# Side-chain changes in a minibinder designed against LpoB

## Starting design

The starting design is an 84-residue helical minibinder modelled against penicillin-binding protein activator LpoB from Thermodesulfobacteriales.

Target sequence: MMESYLREGVDTTYIKKVAVLKFENNSQDNYAAERLRNITMTEILSLGLFDVVDKAMVDVVLEEQMVGEKVSLDKSTLRRIAKKLGVQALVVGAVDAYEENRDGSYTYPVVALTLRLIDGASGEVIWQASGTASGYSTSGRLFGLRPKDFTQVSFDLVERLLKTLK

Starting binder sequence: DEEFVFKNIRELVEFMKKNGLKTEEDLEKFLKGFFAALKAQLSGEDFRRAMREFARLVAEEMDEEGQAKKMDLFLKAFASVESQ

Folding the sequences together gives this model.
């Protein structure tokens, strides 16, 4: 179940540096949002997309704006954050699933994530991608091989989502 | 060099885990220097692949607090050497 949407005509060449905000956590795993945030920052750097603001600096600014873990996409707040951090764009996300599913005795991780790229000056979303990935494989189930773990699934999902950025 | 010779990324991650009792400031400085040296010797693609592997190994740690601290140090060092 993979769906990704890219806003047509998006030009990101003006973006040098981004801030990756705290992610919304809609899963039952209390650590999932920070794990996916860290993986997203890693993959942004690894793909050579943008420079990334130090997470501690981002979190200080988020605390100053009284923004909780449930980050709403209020344009005025997003513009203030981007201006304070000196970035051209913000990255926000929501973890929609971070859980194990079962097919008989075969258990496998499922990760679902939505990422948004937000223009810092306007607070407008210029790119969004969402997807679901799992560690399931037919050959793994049939031959008793271990599925991909949460880490592998998460890195692969984030990379796939970020690669739709054009 | 005889002080910090590592055969692979896994060995470096193990060193970082065992030195987590030392100051995080010292580990951060060490990582920045090491990543800068790797970046100078590897192609951009090979360097980024090595960093992704480092992140994967750190993310495999089962201690959530230890993982979070190590990821923070890693991201700080990686972002530092990627920014001018």
């Amino acid at each position: 179940m993979m769906e990704s949407y890219l806003r047509e005509g998006v030009d990101t060449t003006y973006i040098k540096k981004v801030a990756v905000l705290k992610f919304e956590n809609n899963s039952q795993d209390n650590y999932a949002a920070e794990r996916l945030r860290n993986i997203t920052m890693t993959e942004i750097l690894s793909l050579g997309l943008f420079d990334v603001v130090d997470k501690a600096m981002v979190d200080v600014v988020l605390e100053e704006q009284m923004v909780g873990e449930k980050v709403s996409l209020d344009k005025s707040t997003l513009r203030r954050i981007a201006k304070k951090l000196g970035v051209q764009a913000l990255v926000v996300g929501a973890v929609d699933a971070y859980e194990e599913n079962r097919d008989g005795s075969y258990t496998y991780p499922v990760v679902a994530l939505t990422l948004r790229l937000i223009d810092g000056a306007s607070g407008e979303v210029i790119w969004q991608a969402s997807g679901t990935a799992s560690g399931y494989s037919t050959s793994g189930r049939l031959f008793g091989l271990r599925p991909k773990d949460f880490t592998q699934v998460s890195f692969d999902l984030v990379e796939r989502l970020l690669k739709t950025l054009k | 060099d005889e002080e910090f010779v590592f055969k692979n990324i896994r060995e470096l991650v193990e060193f970082m885990k065992k030195n987590g009792l030392k100051t995080e400031e010292d580990l951060e400085k060490f990582l920045k220097g090491f990543f800068a040296a790797l970046k100078a010797q590897l192609s951009g693609e090979d360097f980024r692949r090595a960093m992704r592997e480092f992140a994967r190994l750190v993310a495999e740690e089962m201690d959530e607090e230890g993982q979070a601290k190590k990821m923070d140090l890693f991201l700080k060092a990686f972002a530092s050497v990627e920014s001018q």

The binder lays its third and fourth helices across a largely helical face of the target. On helix 3, Arg48 touches target Ser46, Ala55 sits against target Thr42 and Phe155, and Arg52 and Arg56 form salt bridges with target Glu43 and Asp156, respectively. Glu64, in the connecting loop, pairs with target Arg35. On helix 4, Met71, Phe74, Leu75 and Phe78 cover the target helix from Asn38 to Ser46, while Asp72 pairs with target Lys55.

All structures and effects described here come from computation, not from experiment. Each step is compared with the parent sequence, the best design at that point.

## Step 1: Ala79→Ile

With Ala79→Ile in helix 4, the modelled interface improves. Alanine only grazes target Leu45 and Val52, whereas isoleucine rests against Val52. The larger aliphatic side chain probably reaches a hydrophobic surface that a methyl group leaves mostly uncovered. Ile79 enters the parent sequence.

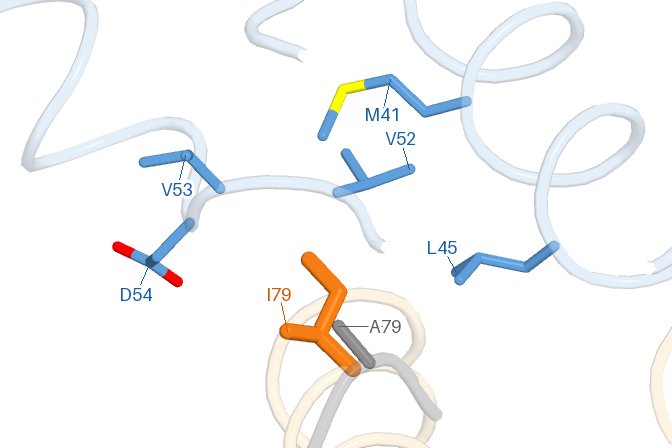
Ala79→Ile, with the old side chain in gray, the new one in orange, and target residues including Leu45 and Val52 in blue. These views use one predicted model apiece and draw its polar contacts as dashes; the discussion ignores those that don't recur across predictions.

## Step 2: Arg48→Lys + Arg52→Val

Arg48→Lys + Arg52→Val, both in helix 3, leaves the modelled interface about as good as before. Lys48 keeps the contact with target Ser46. Val52 still touches target Phe155 but gives up the salt bridges to Glu43, Asp156 and Glu159. Binder Arg56 picks up target Asp156, which may offset part of that loss. Neither change is kept.

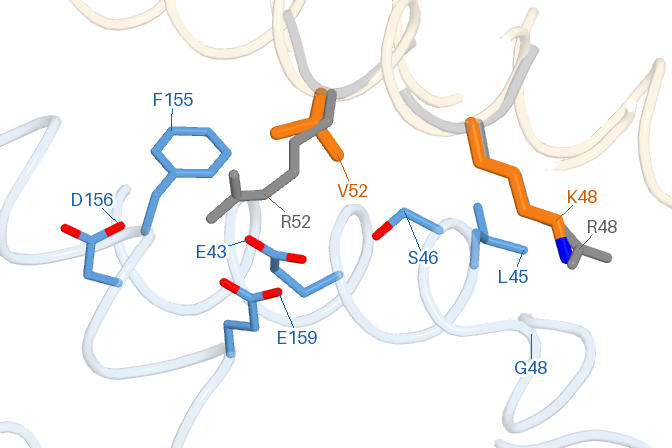
Arg48→Lys + Arg52→Val beside target Glu43, Ser46, Phe155, Asp156 and Glu159.

## Step 3: Ala59→Val + Glu60→Arg

Ala59→Val + Glu60→Arg, late in helix 3, improves the modelled interface. Ala59 makes backbone hydrogen bonds with target Arg35 and Thr151; valine nestles against both residues and also reaches Phe155. Glu60 holds a negative charge close to target Asp149, and arginine turns this likely repulsion into a salt bridge while staying against Thr151. Fuller packing and complementary charge may both contribute, although binder Leu75, Lys76 and Ile79 lose some contact. Both changes are carried forward.

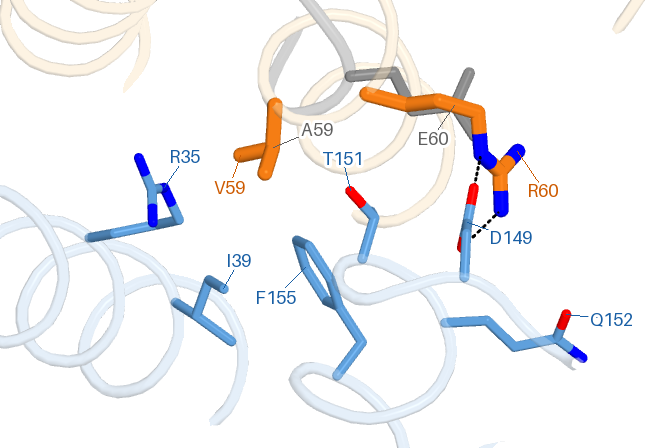
Ala59→Val + Glu60→Arg with target Arg35, Asp149, Thr151 and Phe155.

## Step 4: Ser83→Arg

After Ser83→Arg at the end of helix 4, the modelled interface is essentially unchanged. Serine has no stable partner on the target. Arginine brings its positive charge near target Lys17, while binder Ile79 regains its contact with target Val52, so small opposing effects may cancel. The parent sequence keeps serine.

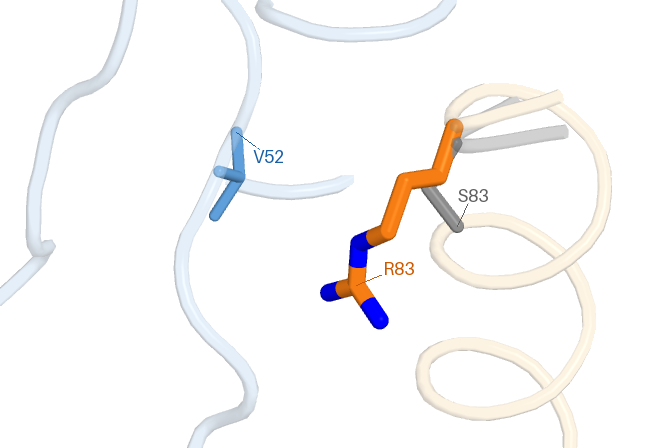
Ser83→Arg shown with target Val52.

## Step 5: Glu64→Tyr + Ile79→Val

With Glu64→Tyr + Ile79→Val, the modelled interface deteriorates sharply. In the loop, Tyr64 stays against target Tyr31 but cannot form the salt bridge with Arg35. In helix 4, Val79 only brushes the target around Leu45 and Val52, much as isoleucine does in this parent. The contacts do not readily explain so large a loss, and neither change is isolated. Both are discarded.

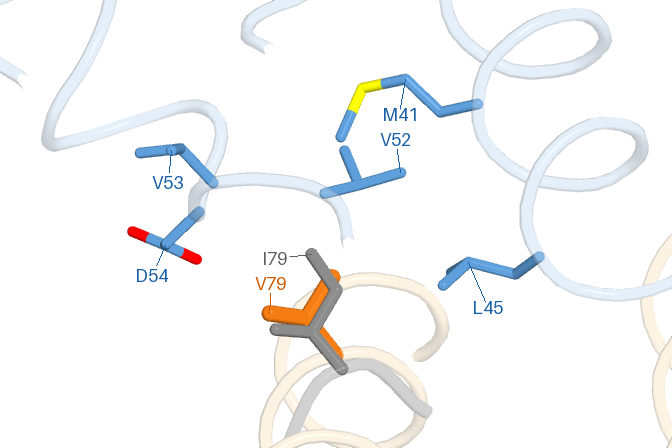
Ile79→Val near target Met41, Leu45, Val52, Val53 and Asp54.

## Step 6: Arg60→Asn + Met71→Tyr

Arg60→Asn + Met71→Tyr causes the modelled interface to deteriorate. Asn60 gains a hydrogen bond to target Thr151 but loses the salt bridge with Asp149. In helix 4, Tyr71 keeps methionine's contact with target Asn38 and adds hydrogen bonds to that residue's backbone and to Thr42. One reading is that these neutral polar contacts do not repay the lost charge pair, though the bulkier ring may have its own cost. The parent sequence stands.

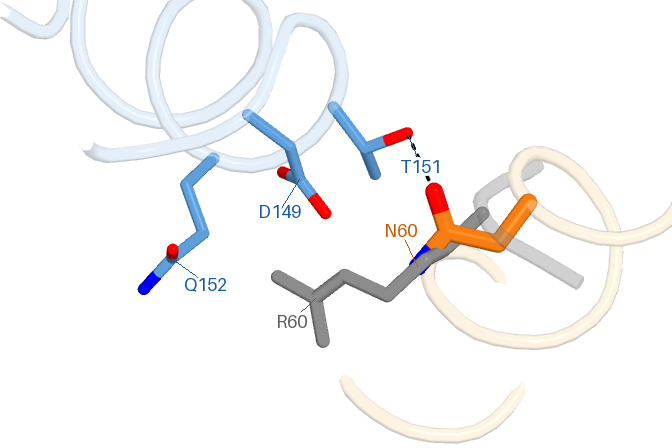
Arg60→Asn with target Asp149, Thr151 and Gln152.

## Step 7: Phe74→Leu + Leu75→Phe

Phe74→Leu + Leu75→Phe swaps neighbouring side chains in helix 4, and the modelled interface holds level. Position 74 loses its contact with target Thr42, while Phe75 keeps target Asn38 and Met41 and extends to Thr42 and Leu45. Binder Met51 also comes into contact with this helix, and binder Arg52 loses its bridges to target Asp156 and Glu159. Contact seems to be redistributed without net gain, and the swap is not adopted.

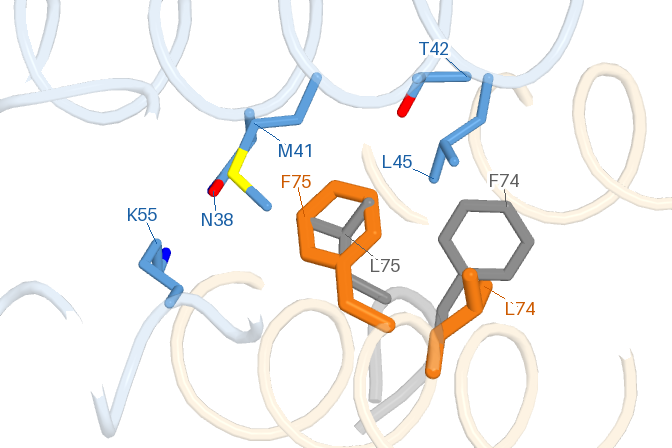
Phe74→Leu + Leu75→Phe alongside target Asn38, Met41, Thr42 and Leu45.

## Step 8: Arg48→Trp + Ala55→Leu

When helix 3 receives Arg48→Trp + Ala55→Leu, the modelled interface deteriorates severely. In the parent, Arg48 touches target Ser46 and Ala55 fits against target Thr42 and Phe155. The variant cannot be placed reliably on the target, so its contacts are unknown. Crowding by the bulkier side chains is plausible, particularly where only a methyl group sat before. Both changes are dropped.

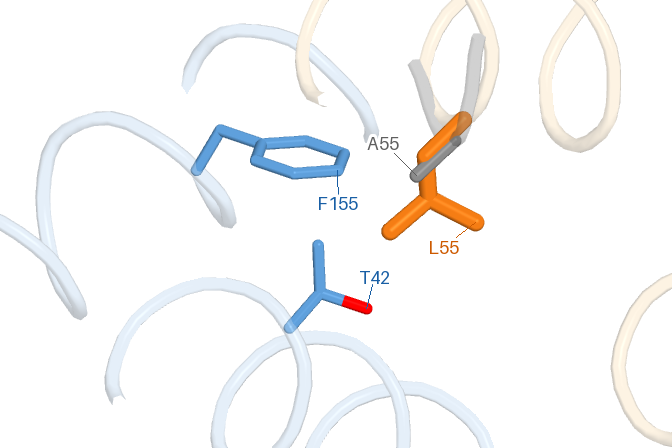
Ala55→Leu with target Thr42 and Phe155.

## Step 9: Ala55→Met

With Ala55→Met alone, the modelled interface deteriorates greatly. Methionine touches the same target residues as alanine, Thr42 and Phe155, but Thr42 loses binder Phe74 and meets Leu75 instead. Together with step 8, this suggests that helix 3 approaches the target too closely here to take a long side chain without disturbing its neighbours. Ala55 is retained.

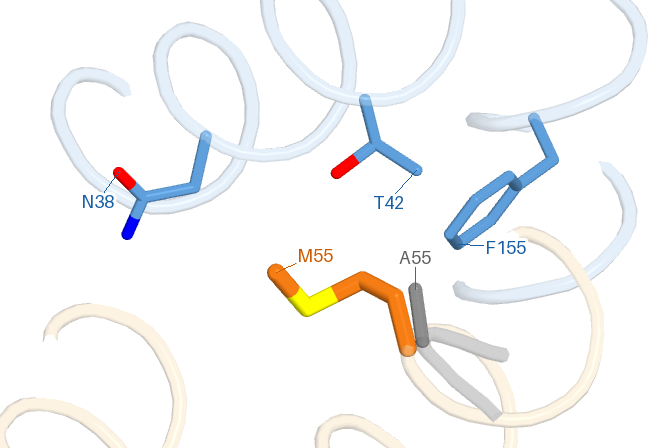
Ala55→Met with target Asn38, Thr42 and Phe155.

## Step 10: Glu64→Leu + Phe74→Val

Glu64→Leu + Phe74→Val brings a large deterioration of the modelled interface. The changes remove the loop carboxylate that pairs with target Arg35 and the helix 4 ring that lies on target Thr42. No dependable arrangement of the complex is obtained, so the loss cannot be traced to particular contacts or to either change. The parent sequence remains as it is.

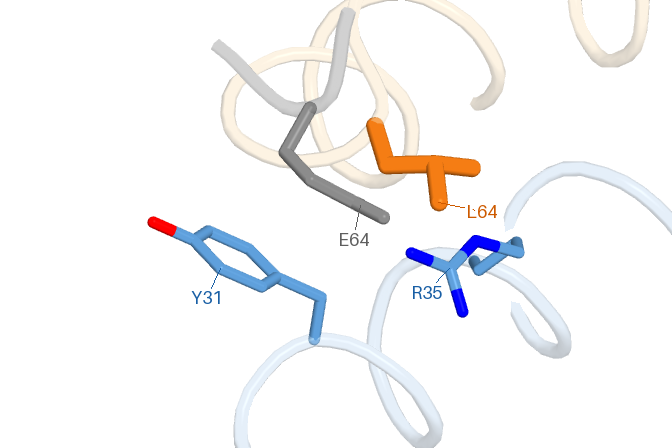
Glu64→Leu near target Tyr31 and Arg35, with the variant superimposed on the parent's pose.

## Step 11: Arg60→Tyr

On making Arg60→Tyr, the modelled interface deteriorates. Tyrosine lies against target Asp149 and Thr151, the residues that arginine meets, but offers no positive charge for a salt bridge. Because this change stands alone, it supports the inference from steps 3 and 6 that charge pairing with Asp149 matters more than simply covering it. Arg60 stays.

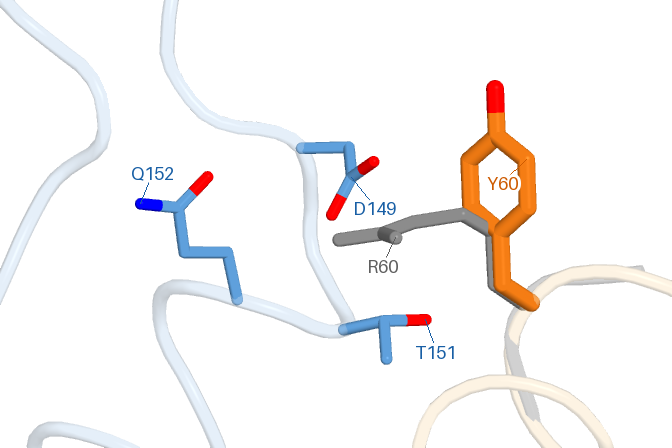
Arg60→Tyr beside target Asp149, Thr151 and Gln152.

## Step 12: Arg56→Leu + Glu64→Val

Arg56→Leu + Glu64→Val makes no appreciable difference to the modelled interface. In helix 3, Leu56 keeps the contact with target Phe155 and adds Thr151. Val64 stays against target Tyr31 without the salt bridge to Arg35. That bridge thus appears dispensable in this setting, although Leu56 could be masking a cost. Neither change is carried forward.

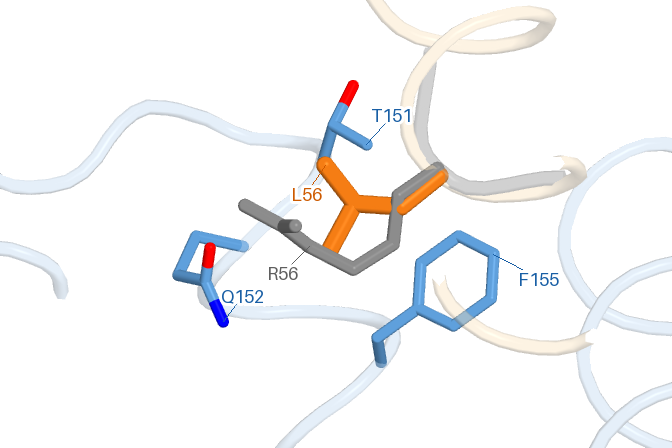
Arg56→Leu with target Thr151, Gln152 and Phe155.

## Step 13: Glu64→Gly + Glu82→Leu

With Glu64→Gly + Glu82→Leu, the modelled interface improves. Glu82 has no persistent target contact, whereas leucine reaches target Leu45 and lengthens the hydrophobic face of helix 4. Gly64 gives up the bridge to target Arg35 and most of the contact with Tyr31, while binder Val59 gains target Ile39. Glycine may let the loop settle differently, but its effect cannot be separated from that of leucine. Both changes join the parent sequence.

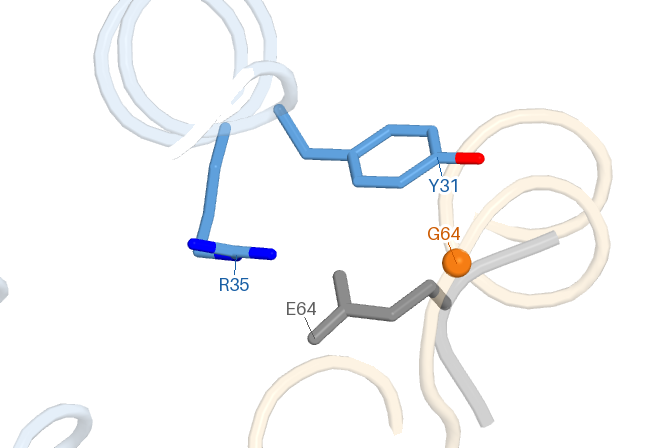
Glu64→Gly with target Tyr31 and Arg35.

## Step 14: Glu65→Lys + Ser83→Arg

Glu65→Lys + Ser83→Arg alters both ends of helix 4, and the modelled interface deteriorates steeply. Lys65 loses glutamate's faint contact with target Tyr31. Arg83, unlike serine, hydrogen-bonds to the backbone of target Val52 and touches Asp54. Elsewhere, binder Gln67 loses its hydrogen bond to target Arg35, and binder Arg60 leaves target Thr151. The charge reversal may unsettle the region facing Arg35, although it is not tested alone. Both changes are rejected.

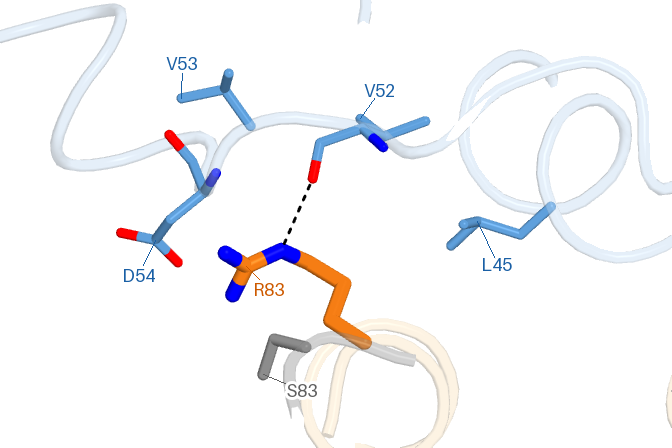
Ser83→Arg near target Leu45, Val52 and Asp54, with the parent binder superimposed on the variant's pose.

## Step 15: Gln67→Glu + Ala68→Leu

After Gln67→Glu + Ala68→Leu, early in helix 4, the modelled interface is on a par with the parent's. Glu67 replaces a hydrogen bond to target Arg35 with a salt bridge. Leu68 reaches target Tyr31 and Glu34, where alanine makes no lasting contact. These additions look favorable, and the contacts do not explain the lack of benefit. The pair is not kept.

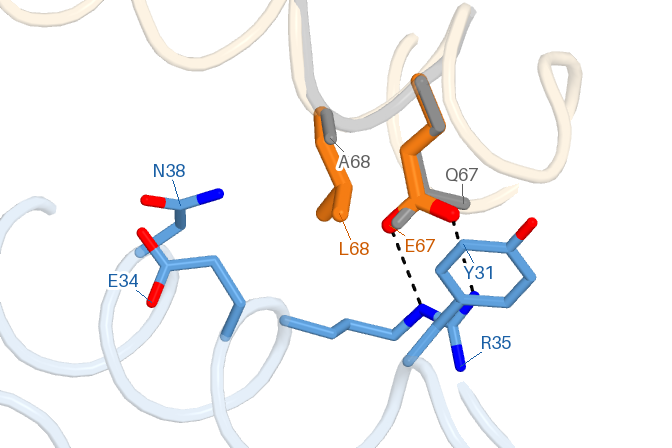
Gln67→Glu + Ala68→Leu with target Tyr31, Glu34, Arg35 and Asn38.

## Step 16: Ser83→Arg

Ser83→Arg, made alone on the current parent sequence, leaves the modelled interface much the same. Where serine is unengaged, arginine hydrogen-bonds to the backbone of target Val52 but also approaches the like charge of target Lys17, possibly an even trade. This suggests that the loss in step 14 comes from Lys65 or from the combination. Ser83 remains.

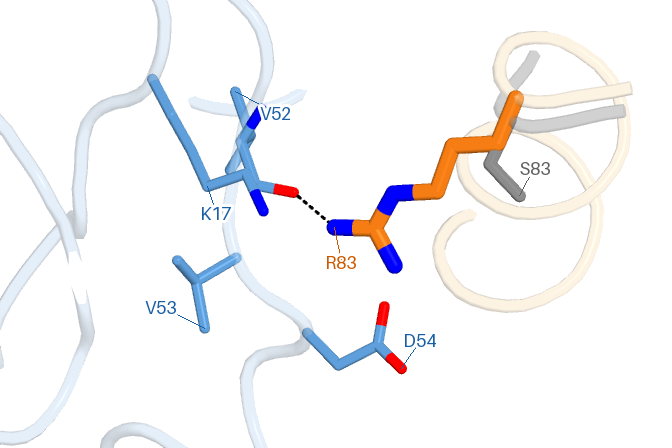
Ser83→Arg with target Lys17, Val52, Val53 and Asp54.

## Step 17: Arg48→Gln + Leu82→Thr

With Arg48→Gln + Leu82→Thr, the modelled interface deteriorates by a wide margin. Gln48 preserves the contact with target Ser46, but the shorter, more polar Thr82 only skims target Leu45 and Asp51. Reduced hydrophobic cover of Leu45 is a likely cause and agrees with step 13, though removing the charge at position 48 may also count. Neither change is retained.

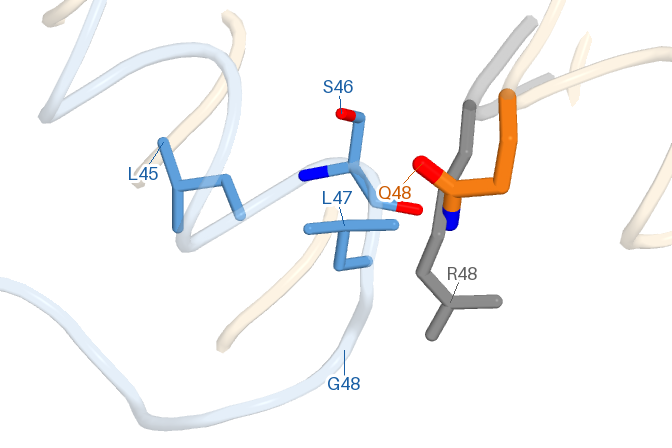
Arg48→Gln beside target Leu45, Ser46, Leu47 and Gly48.

## Step 18: Gln67→Glu

When Gln67→Glu is made alone, the modelled interface deteriorates. Glutamine's hydrogen bond to target Arg35 disappears, and glutamate finds no stable partner. The salt bridge of step 15 therefore seems to depend on the neighbouring Leu68; a nearby opposite charge does not guarantee pairing. The parent sequence keeps Gln67.

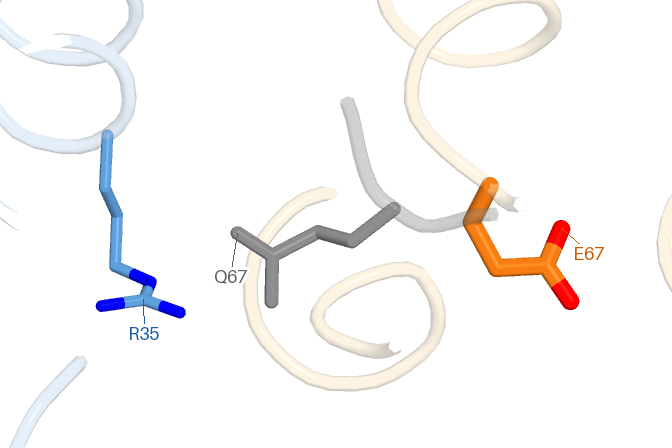
Gln67→Glu with target Arg35.

## Final design and what the target favors

The best design is that of step 13, carrying Ala59→Val + Glu60→Arg + Glu64→Gly + Ala79→Ile + Glu82→Leu. Its modelled interface is far better than that of the starting design and is predicted with confidence.

Final binder sequence: DEEFVFKNIRELVEFMKKNGLKTEEDLEKFLKGFFAALKAQLSGEDFRRAMREFARLVVREMDGEGQAKKMDLFLKAFISVLSQ

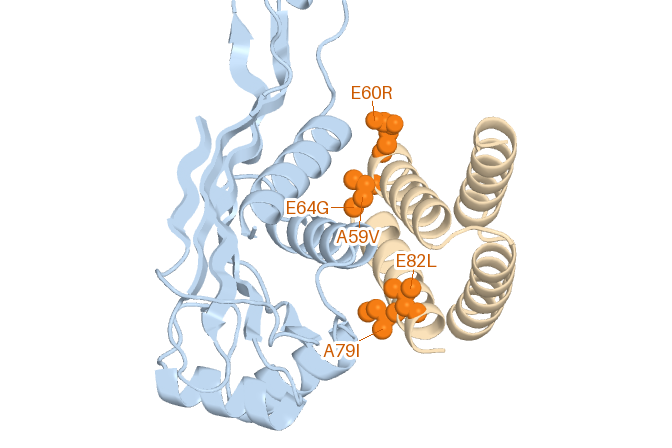
The final complex, with the target in pale blue, the binder in pale orange, and side chains that differ from the start as orange spheres.

On helix 3, the predictions favor a small residue at position 55, against target Thr42 and Phe155, and arginine at 60, opposite target Asp149. Valine suits position 59, among target Arg35, Ile39, Thr151 and Phe155, although its contribution is not isolated. Arg52 meets an acidic patch on the target, but its salt bridges appear replaceable.

On helix 4, they favor a continuous hydrophobic face: Met71, Phe74, Leu75 and Phe78 along the target helix from Asn38 to Leu45, extended by isoleucine at 79 toward target Val52 and probably by leucine at 82 on Leu45. Glutamine at 67 supplies a hydrogen bond to target Arg35. Loop position 64 need not be acidic, and the best design has glycine there.

The predictions argue against long side chains at 55, loss of the positive charge at 60, and glutamate at 67 on its own. Tyrosine or leucine at 64, lysine at 65, threonine at 82, and tryptophan or glutamine at 48 also warrant caution, though each appears only alongside another change.